User: The target is 16S rRNA (guanine(966)-N(2))-methyltransferase RsmD from Isosphaeraceae.

Target sequence: MRIIAGQRRGHKFDGPKGRTTRPTSDLVREAIFNILRDAVEGREVLDLFAGTGALGLEALSRGAARALFVERDRDHAALIRRNLATLRFEDRGTVLLTDAYRWARAYEPPEEEPVIVFLDPPYREYEKHADRLRELLSSLIAKLPRGSILVAESDRAFGTPALPEPERWDIRRYGGTQVALRTIE

Starting minibinder: MISDLADQAAKLKGLPKDAQEKFLFVLAEVFFHMNGRGKVSLKRLKRLEKKIKKAIEEVKKLKDVSEKQKKDAIELLEKVLKEVQKRIKEKEQ

Structure prediction before any mutation:
Amino acid sequence: MRIIAGQRRGHKFDGPKGRTTRPTSDLVREAIFNILRDAVEGREVLDLFAGTGALGLEALSRGAARALFVERDRDHAALIRRNLATLRFEDRGTVLLTDAYRWARAYEPPEEEPVIVFLDPPYREYEKHADRLRELLSSLIAKLPRGSILVAESDRAFGTPALPEPERWDIRRYGGTQVALRTIE
Amino acid sequence: MISDLADQAAKLKGLPKDAQEKFLFVLAEVFFHMNGRGKVSLKRLKRLEKKIKKAIEEVKKLKDVSEKQKKDAIELLEKVLKEVQKRIKEKEQ
Repeated sequence: MRIIAGQRRGHKFDGPKGRTTRPTSDLVREAIFNILRDAVEGREVLDLFAGTGALGLEALSRGAARALFVERDRDHAALIRRNLATLRFEDRGTVLLTDAYRWARAYEPPEEEPVIVFLDPPYREYEKHADRLRELLSSLIAKLPRGSILVAESDRAFGTPALPEPERWDIRRYGGTQVALRTIE
Repeated sequence: MISDLADQAAKLKGLPKDAQEKFLFVLAEVFFHMNGRGKVSLKRLKRLEKKIKKAIEEVKKLKDVSEKQKKDAIELLEKVLKEVQKRIKEKEQ
């Protein structure tokens, strides 16, 4: 895998191992950050269900002030730590080995500093636990400061039922992938 | 001084799992805001200080935990508290 733009453009980092992990494609990552544009600069970034950390790592390369990576899987958390080291982002990245739902309940966002939150849970989470994801997203919408951006990535088939107030999301589709963006007002 | 959250988390392993998670979240918030680019506000620092102080008192009240395990956790939290307090003093000067 490689960083697409910013300070570490073209630098490689490790992708997932084994058949059960599917990273965000370079094309989908590029599309997300083309929509986000300058909003990334100086922002706090939360990469929930972080996987390989590709979204948070790209944000750091594009000028995010810091990124928190929340990942439940020990091997993926170790992979994110290694990728932070490879890209020399250790001073701006924090990896937390925990359940994103538990973390989000305890999370207290800044009062006025908008953040960017990436949510890329496994497609089974959307399929089987849409109610939990809807509750997670509703909680974040209620507590994030104005100007914050939620970015939910899903399989095209399963994503929309998990979105609270789906008419308020900017929904884009890229092949088999859906990306939904919502700015907190 | 604040380096690897995973290394610090190992010092909490002796605590009950609920306590481990609660205190890990406090540490993660501190690491997230104390590291990285940009300034952390005085208001944020004082909020972190309050959370760390509360976590220390909660460790003292834990049941079915050895005195060594409590001491190790308190020493960790006090070290982190001192770092936050140092940053607060720097901003008030």

Reply: All structures and outcomes here come from computation, not from measurements of binding.

User: The first trial is F32T. The binder's F32 rests against target E44, L46, R66, A67 and L68. Is predicted binding preserved, improved or reduced?

Reply: Reduced. T32 keeps a backbone hydrogen bond to target R66 but touches nothing else. Threonine is probably too short to cover this partly hydrophobic patch. The starting binder remains the working design.

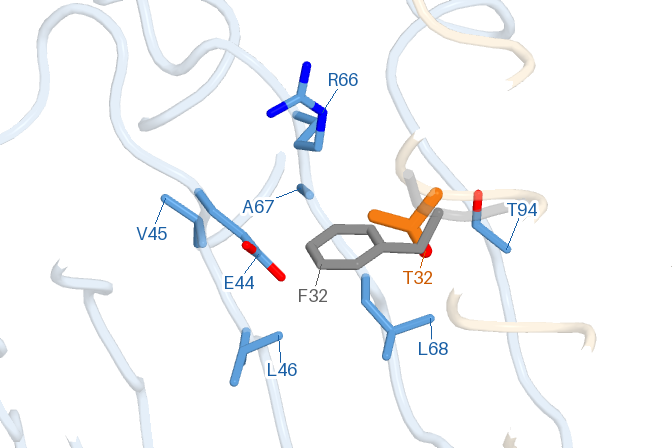
F32T near target L46, R66 and L68, with the old side chain gray, the new one orange and target residues blue. Throughout, dashed lines are the polar contacts of just the one model drawn; the discussion ignores those that don't recur across predictions.

User: The binder's H33 only grazes target E44 and R66. What would you expect H33Y to do to binding strength?

Reply: Probably strengthen it greatly. Y33 lies against both residues and hydrogen-bonds to E44, so the longer, hydroxyl-tipped ring seems to reach what histidine could not. The gain comes despite binder E29 now sitting near the like-charged target E108. H33Y joins the working design.

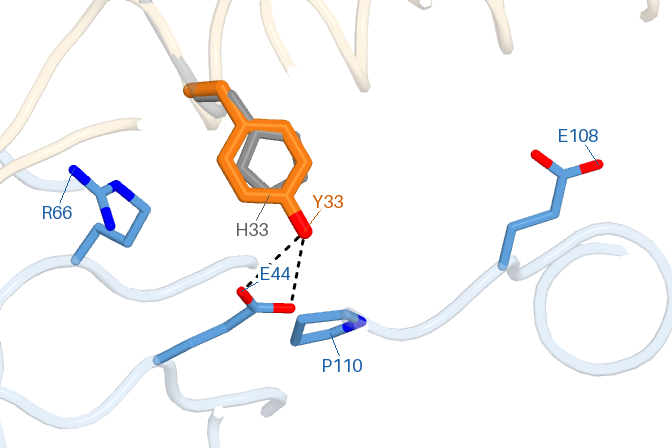
H33Y with target E44, R66, E108 and P110.

User: The binder's A6 touches target R81, while its D7 has no lasting contact. Does A6S+D7G favour or disfavour binding?

Reply: It is predicted to favour binding. S6 only brushes R81 and G7 makes no stable contact, so the contacts do not explain the gain. Both substitutions are carried forward.

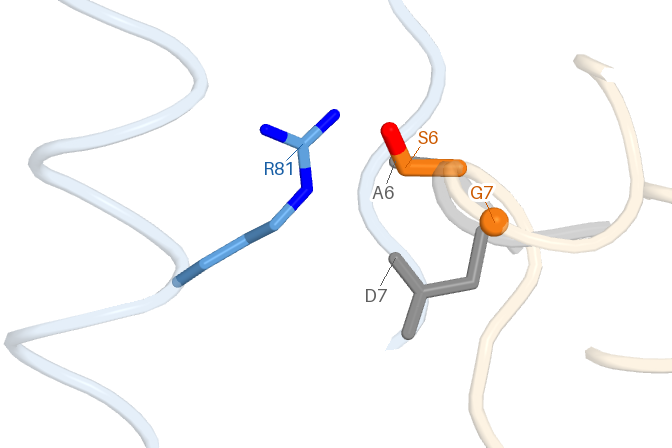
A6S+D7G with target R81.

User: The binder's A28, in helix 2, sits against target L96. Would A28R hurt binding?

Reply: Yes, it is predicted to hurt badly, and no reliable bound arrangement emerges. A charged side chain probably suits the hydrophobic L96 poorly.

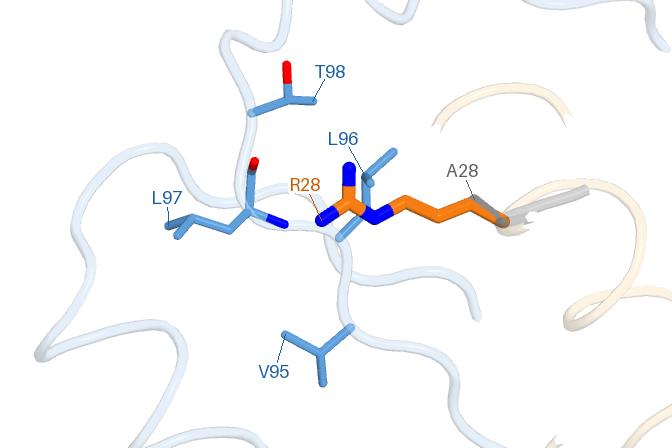
A28R laid onto the earlier design's pose, near target L96 and T98.

User: The binder's E21 forms a salt bridge with target R102, and its R47 with target E111. Is E21A+R47K a favourable change?

Reply: No, it is predicted to be unfavourable. A21 scarcely reaches R102, K47 pairs with target E108 instead, and binder F32 loses target L46. The missing R102 salt bridge is a plausible cause, though neither substitution is tried alone.

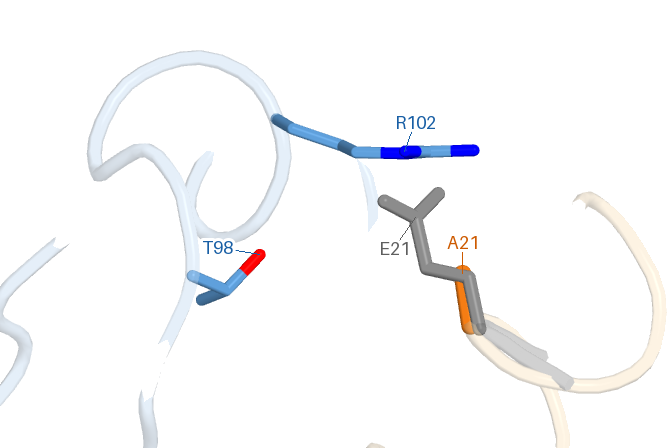
E21A with target T98 and R102.

User: F32Y adds a hydroxyl to the binder ring that covers target L46 and its neighbours. Is predicted binding preserved, improved or reduced?

Reply: Sharply reduced. Y32 hydrogen-bonds to target E44 and the V45 backbone but loses L46, and binder N35 loses its backbone bond to target R66. The new polar contacts apparently cannot make up for a disturbed hydrophobic fit.

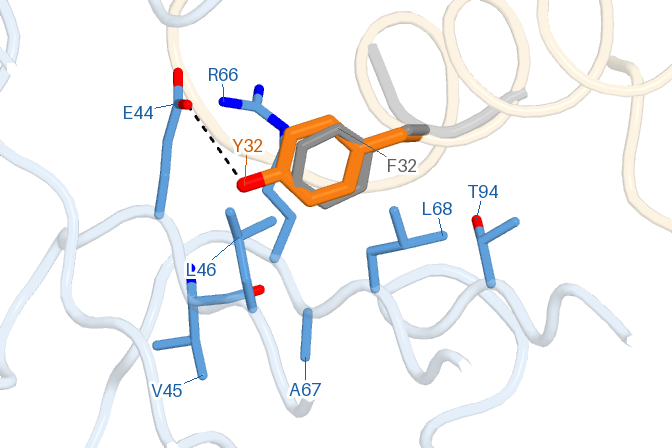
F32Y with target E44, V45, L46 and R66.

User: F32R+V40A replaces that same ring, along with binder V40, which just brushes target R66. What should happen to binding strength?

Reply: It probably weakens greatly, with no trustworthy complex predicted. A charge beside target L46 and L68 is the likelier culprit, but V40A may contribute.

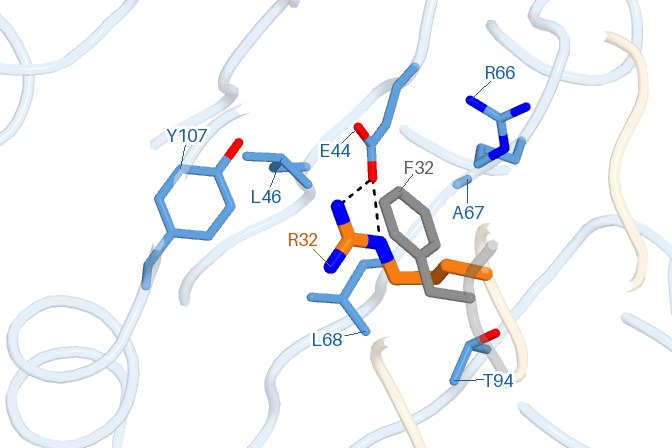
F32R with target E44, L46, R66 and L68.

User: Does A28N, at the binder alanine touching target L96, favour or disfavour binding?

Reply: It strongly disfavours predicted binding. N28 still touches L96, but binder L5 and L24 lose that residue and binder F25 loses target T98, while binder F31 and F32 settle against target T94. The polar amide seems to unseat the surrounding hydrophobic cluster.

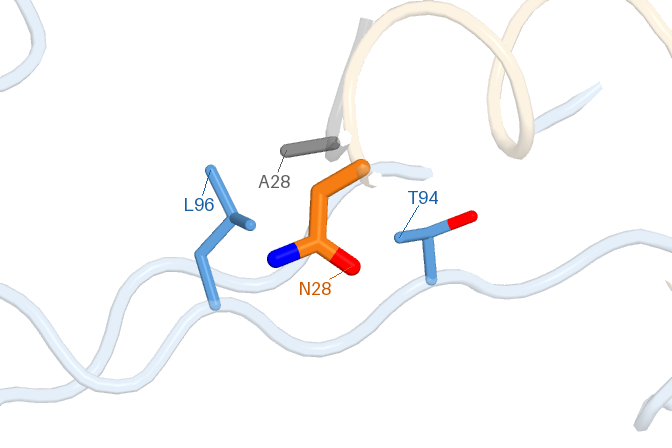
A28N with target T94 and L96.

User: The binder's F31 grazes target T94. Its loop residue R37 makes backbone hydrogen bonds to target A65 and R66 and lies against the like-charged R92. Would F31W+R37E hurt?

Reply: Yes, severely, according to the prediction, which finds no dependable placement for the binder. An acid near R92 looks attractive on paper, but it may disturb the loop, or tryptophan may crowd the interface. The two effects cannot be separated.

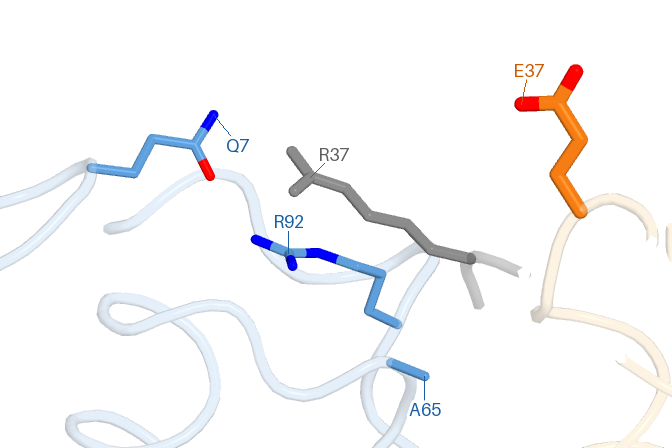
R37E laid onto the earlier design's pose, near target Q7, A65 and R92.

User: Is A28N+F32M favourable? It changes the binder residues resting on target L96 and on the L46 and L68 patch.

Reply: No, it is predicted to be highly unfavourable, and the binder's position becomes uncertain. A28N is already damaging alone, so this says little about methionine beyond its failure to compensate.

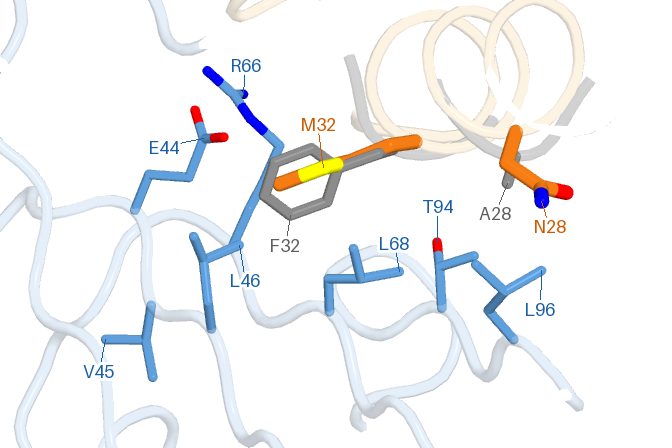
A28N+F32M near target L46, L68 and L96.

User: Neither I2 nor L48 of the binder has a lasting target contact. Is predicted binding preserved, improved or reduced after I2L+L48M?

Reply: Improved. L2 and M48 make no stable target contact either, so any benefit is presumably indirect, perhaps through the binder's own fold. Both enter the working design.

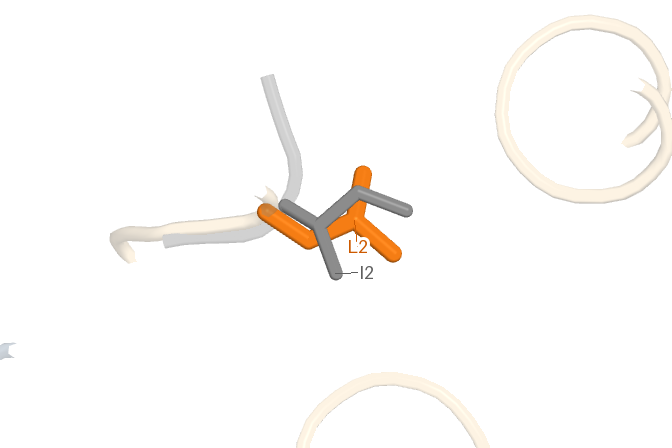
I2L, with no target residue close enough to be drawn.

User: The binder's S6 brushes target R81, and its F32 still spans target E44, L46 and R66 to L68. What do you expect from S6Y+F32L?

Reply: Probably much weaker binding. Y6 leans on R81 and hydrogen-bonds to the target's V95 backbone, but L32 loses E44 and L46. Binder L5 also loses target L96, and binder N35 its bond to R66. Leucine may cover too little of the patch, although Y6 could share responsibility.

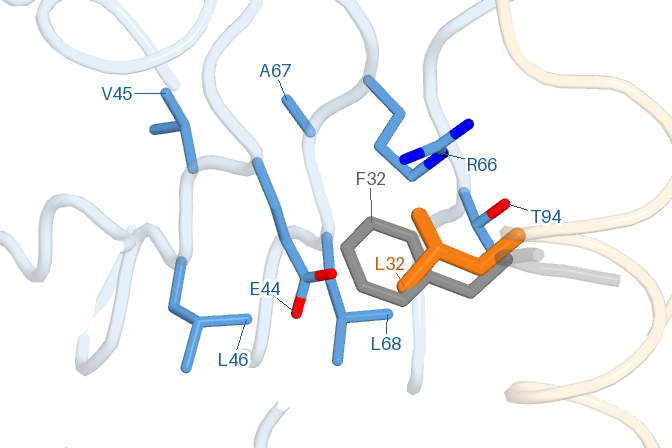
F32L with target E44, L46, R66 and L68.

User: Does E21W+R37Q favour or disfavour binding? Binder E21 pairs with target R102, and binder R37 holds target A65, R66 and R92.

Reply: It is predicted to disfavour binding heavily. W21 lies against target T98 and R102 without a salt bridge. Q37 has no lasting contact, and binder N35 shifts from target R66 toward E90 and D91. Both the lost charge pair and the rearranged loop could matter.

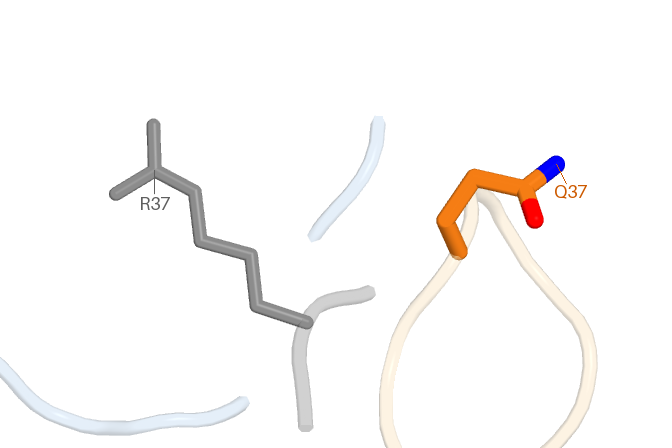
R37Q with the old binder laid onto the new pose and no target residue close enough to be drawn.

User: The binder's G36 shares a backbone hydrogen bond with target D91, and its K51 forms a salt bridge with target E108. Would G36A+K51R hurt?

Reply: Yes, it is predicted to hurt a lot. Both interactions disappear, and A36 touches target R66 instead. Binder R37 gains a salt bridge to D91 but loses its backbone bond to target A65. The loop may need a shape that glycine adopts most easily, though K51R clouds that inference.

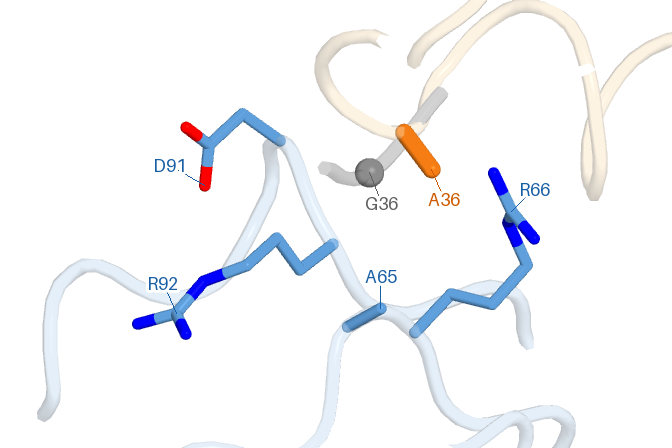
G36A with target A65, R66, D91 and R92.

User: G36K+K51H changes the same binder partners of target D91 and E108. Is it favourable?

Reply: No, the prediction is very unfavourable and yields no credible binding geometry. That again fits a need for glycine, but histidine, usually uncharged, would also be a poor partner for E108.

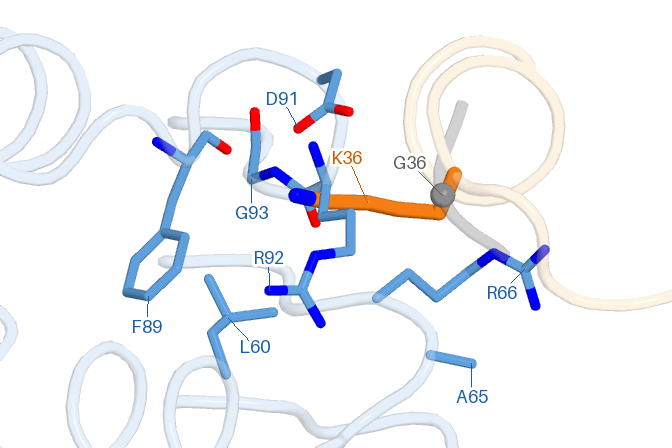
G36K laid onto the earlier design's pose, near target R66, D91 and R92.

User: A28Y+R37L alters the binder's contacts with target L96 and with A65, R66 and R92. Is predicted binding preserved, improved or reduced?

Reply: Reduced. Y28 reaches target L68, L96 and W103, hydrogen-bonding to W103, but binder L5 and F25 lose L96. L37 keeps A65 and R92, while the backbone bond to R66 passes to binder G38. Position 28 can evidently hold a ring in this variant, though perhaps by displacing its neighbours.

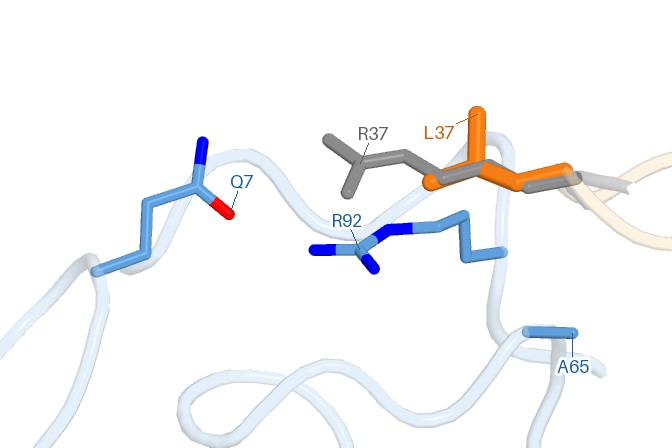
R37L with target Q7, A65 and R92.

User: Which design is best overall, and what does this target want from a binder?

Reply: The best carries I2L+A6S+D7G+H33Y+L48M. It is predicted to bind far better than the start, with a confidently modelled interface.

Final sequence: MLSDLSGQAAKLKGLPKDAQEKFLFVLAEVFFYMNGRGKVSLKRLKRMEKKIKKAIEEVKKLKDVSEKQKKDAIELLEKVLKEVQKRIKEKEQ

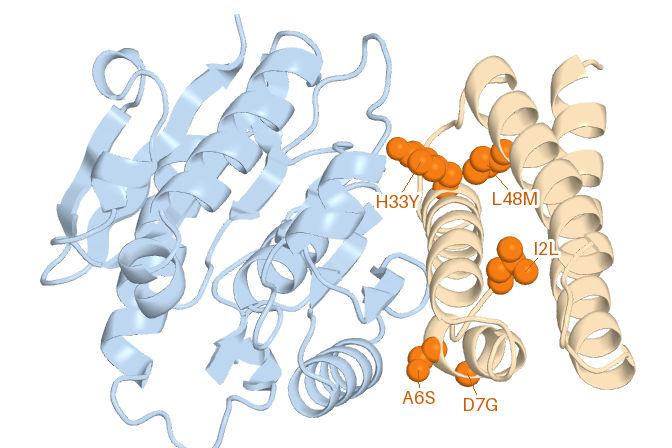
The final complex, with the target pale blue, the binder pale orange and side chains that differ from the start as orange spheres.

The predictions favour a largely hydrophobic helix 2 laid across the target's strands. Binder F32 covers target L46 and L68, and Y33, the clearest single gain, hydrogen-bonds to target E44. A small, nonpolar A28 shares target L96 with binder L5, L24 and F25, and F25 also reaches target W103.

At the edges, they favour keeping the binder's N35, G36 and R37 loop, whose backbone bonds to target R66, D91 and A65. They also favour an acid at binder position 21 facing target R102, and basic residues at 43, 47 and 51 facing target E108 and E111. Evidence for these edge positions is less direct, coming from contacts and paired substitutions.

The changes to avoid, on these predictions, are replacing F32, putting asparagine or arginine at 28, and disturbing the loop. New contacts tend not to pay when they displace existing ones.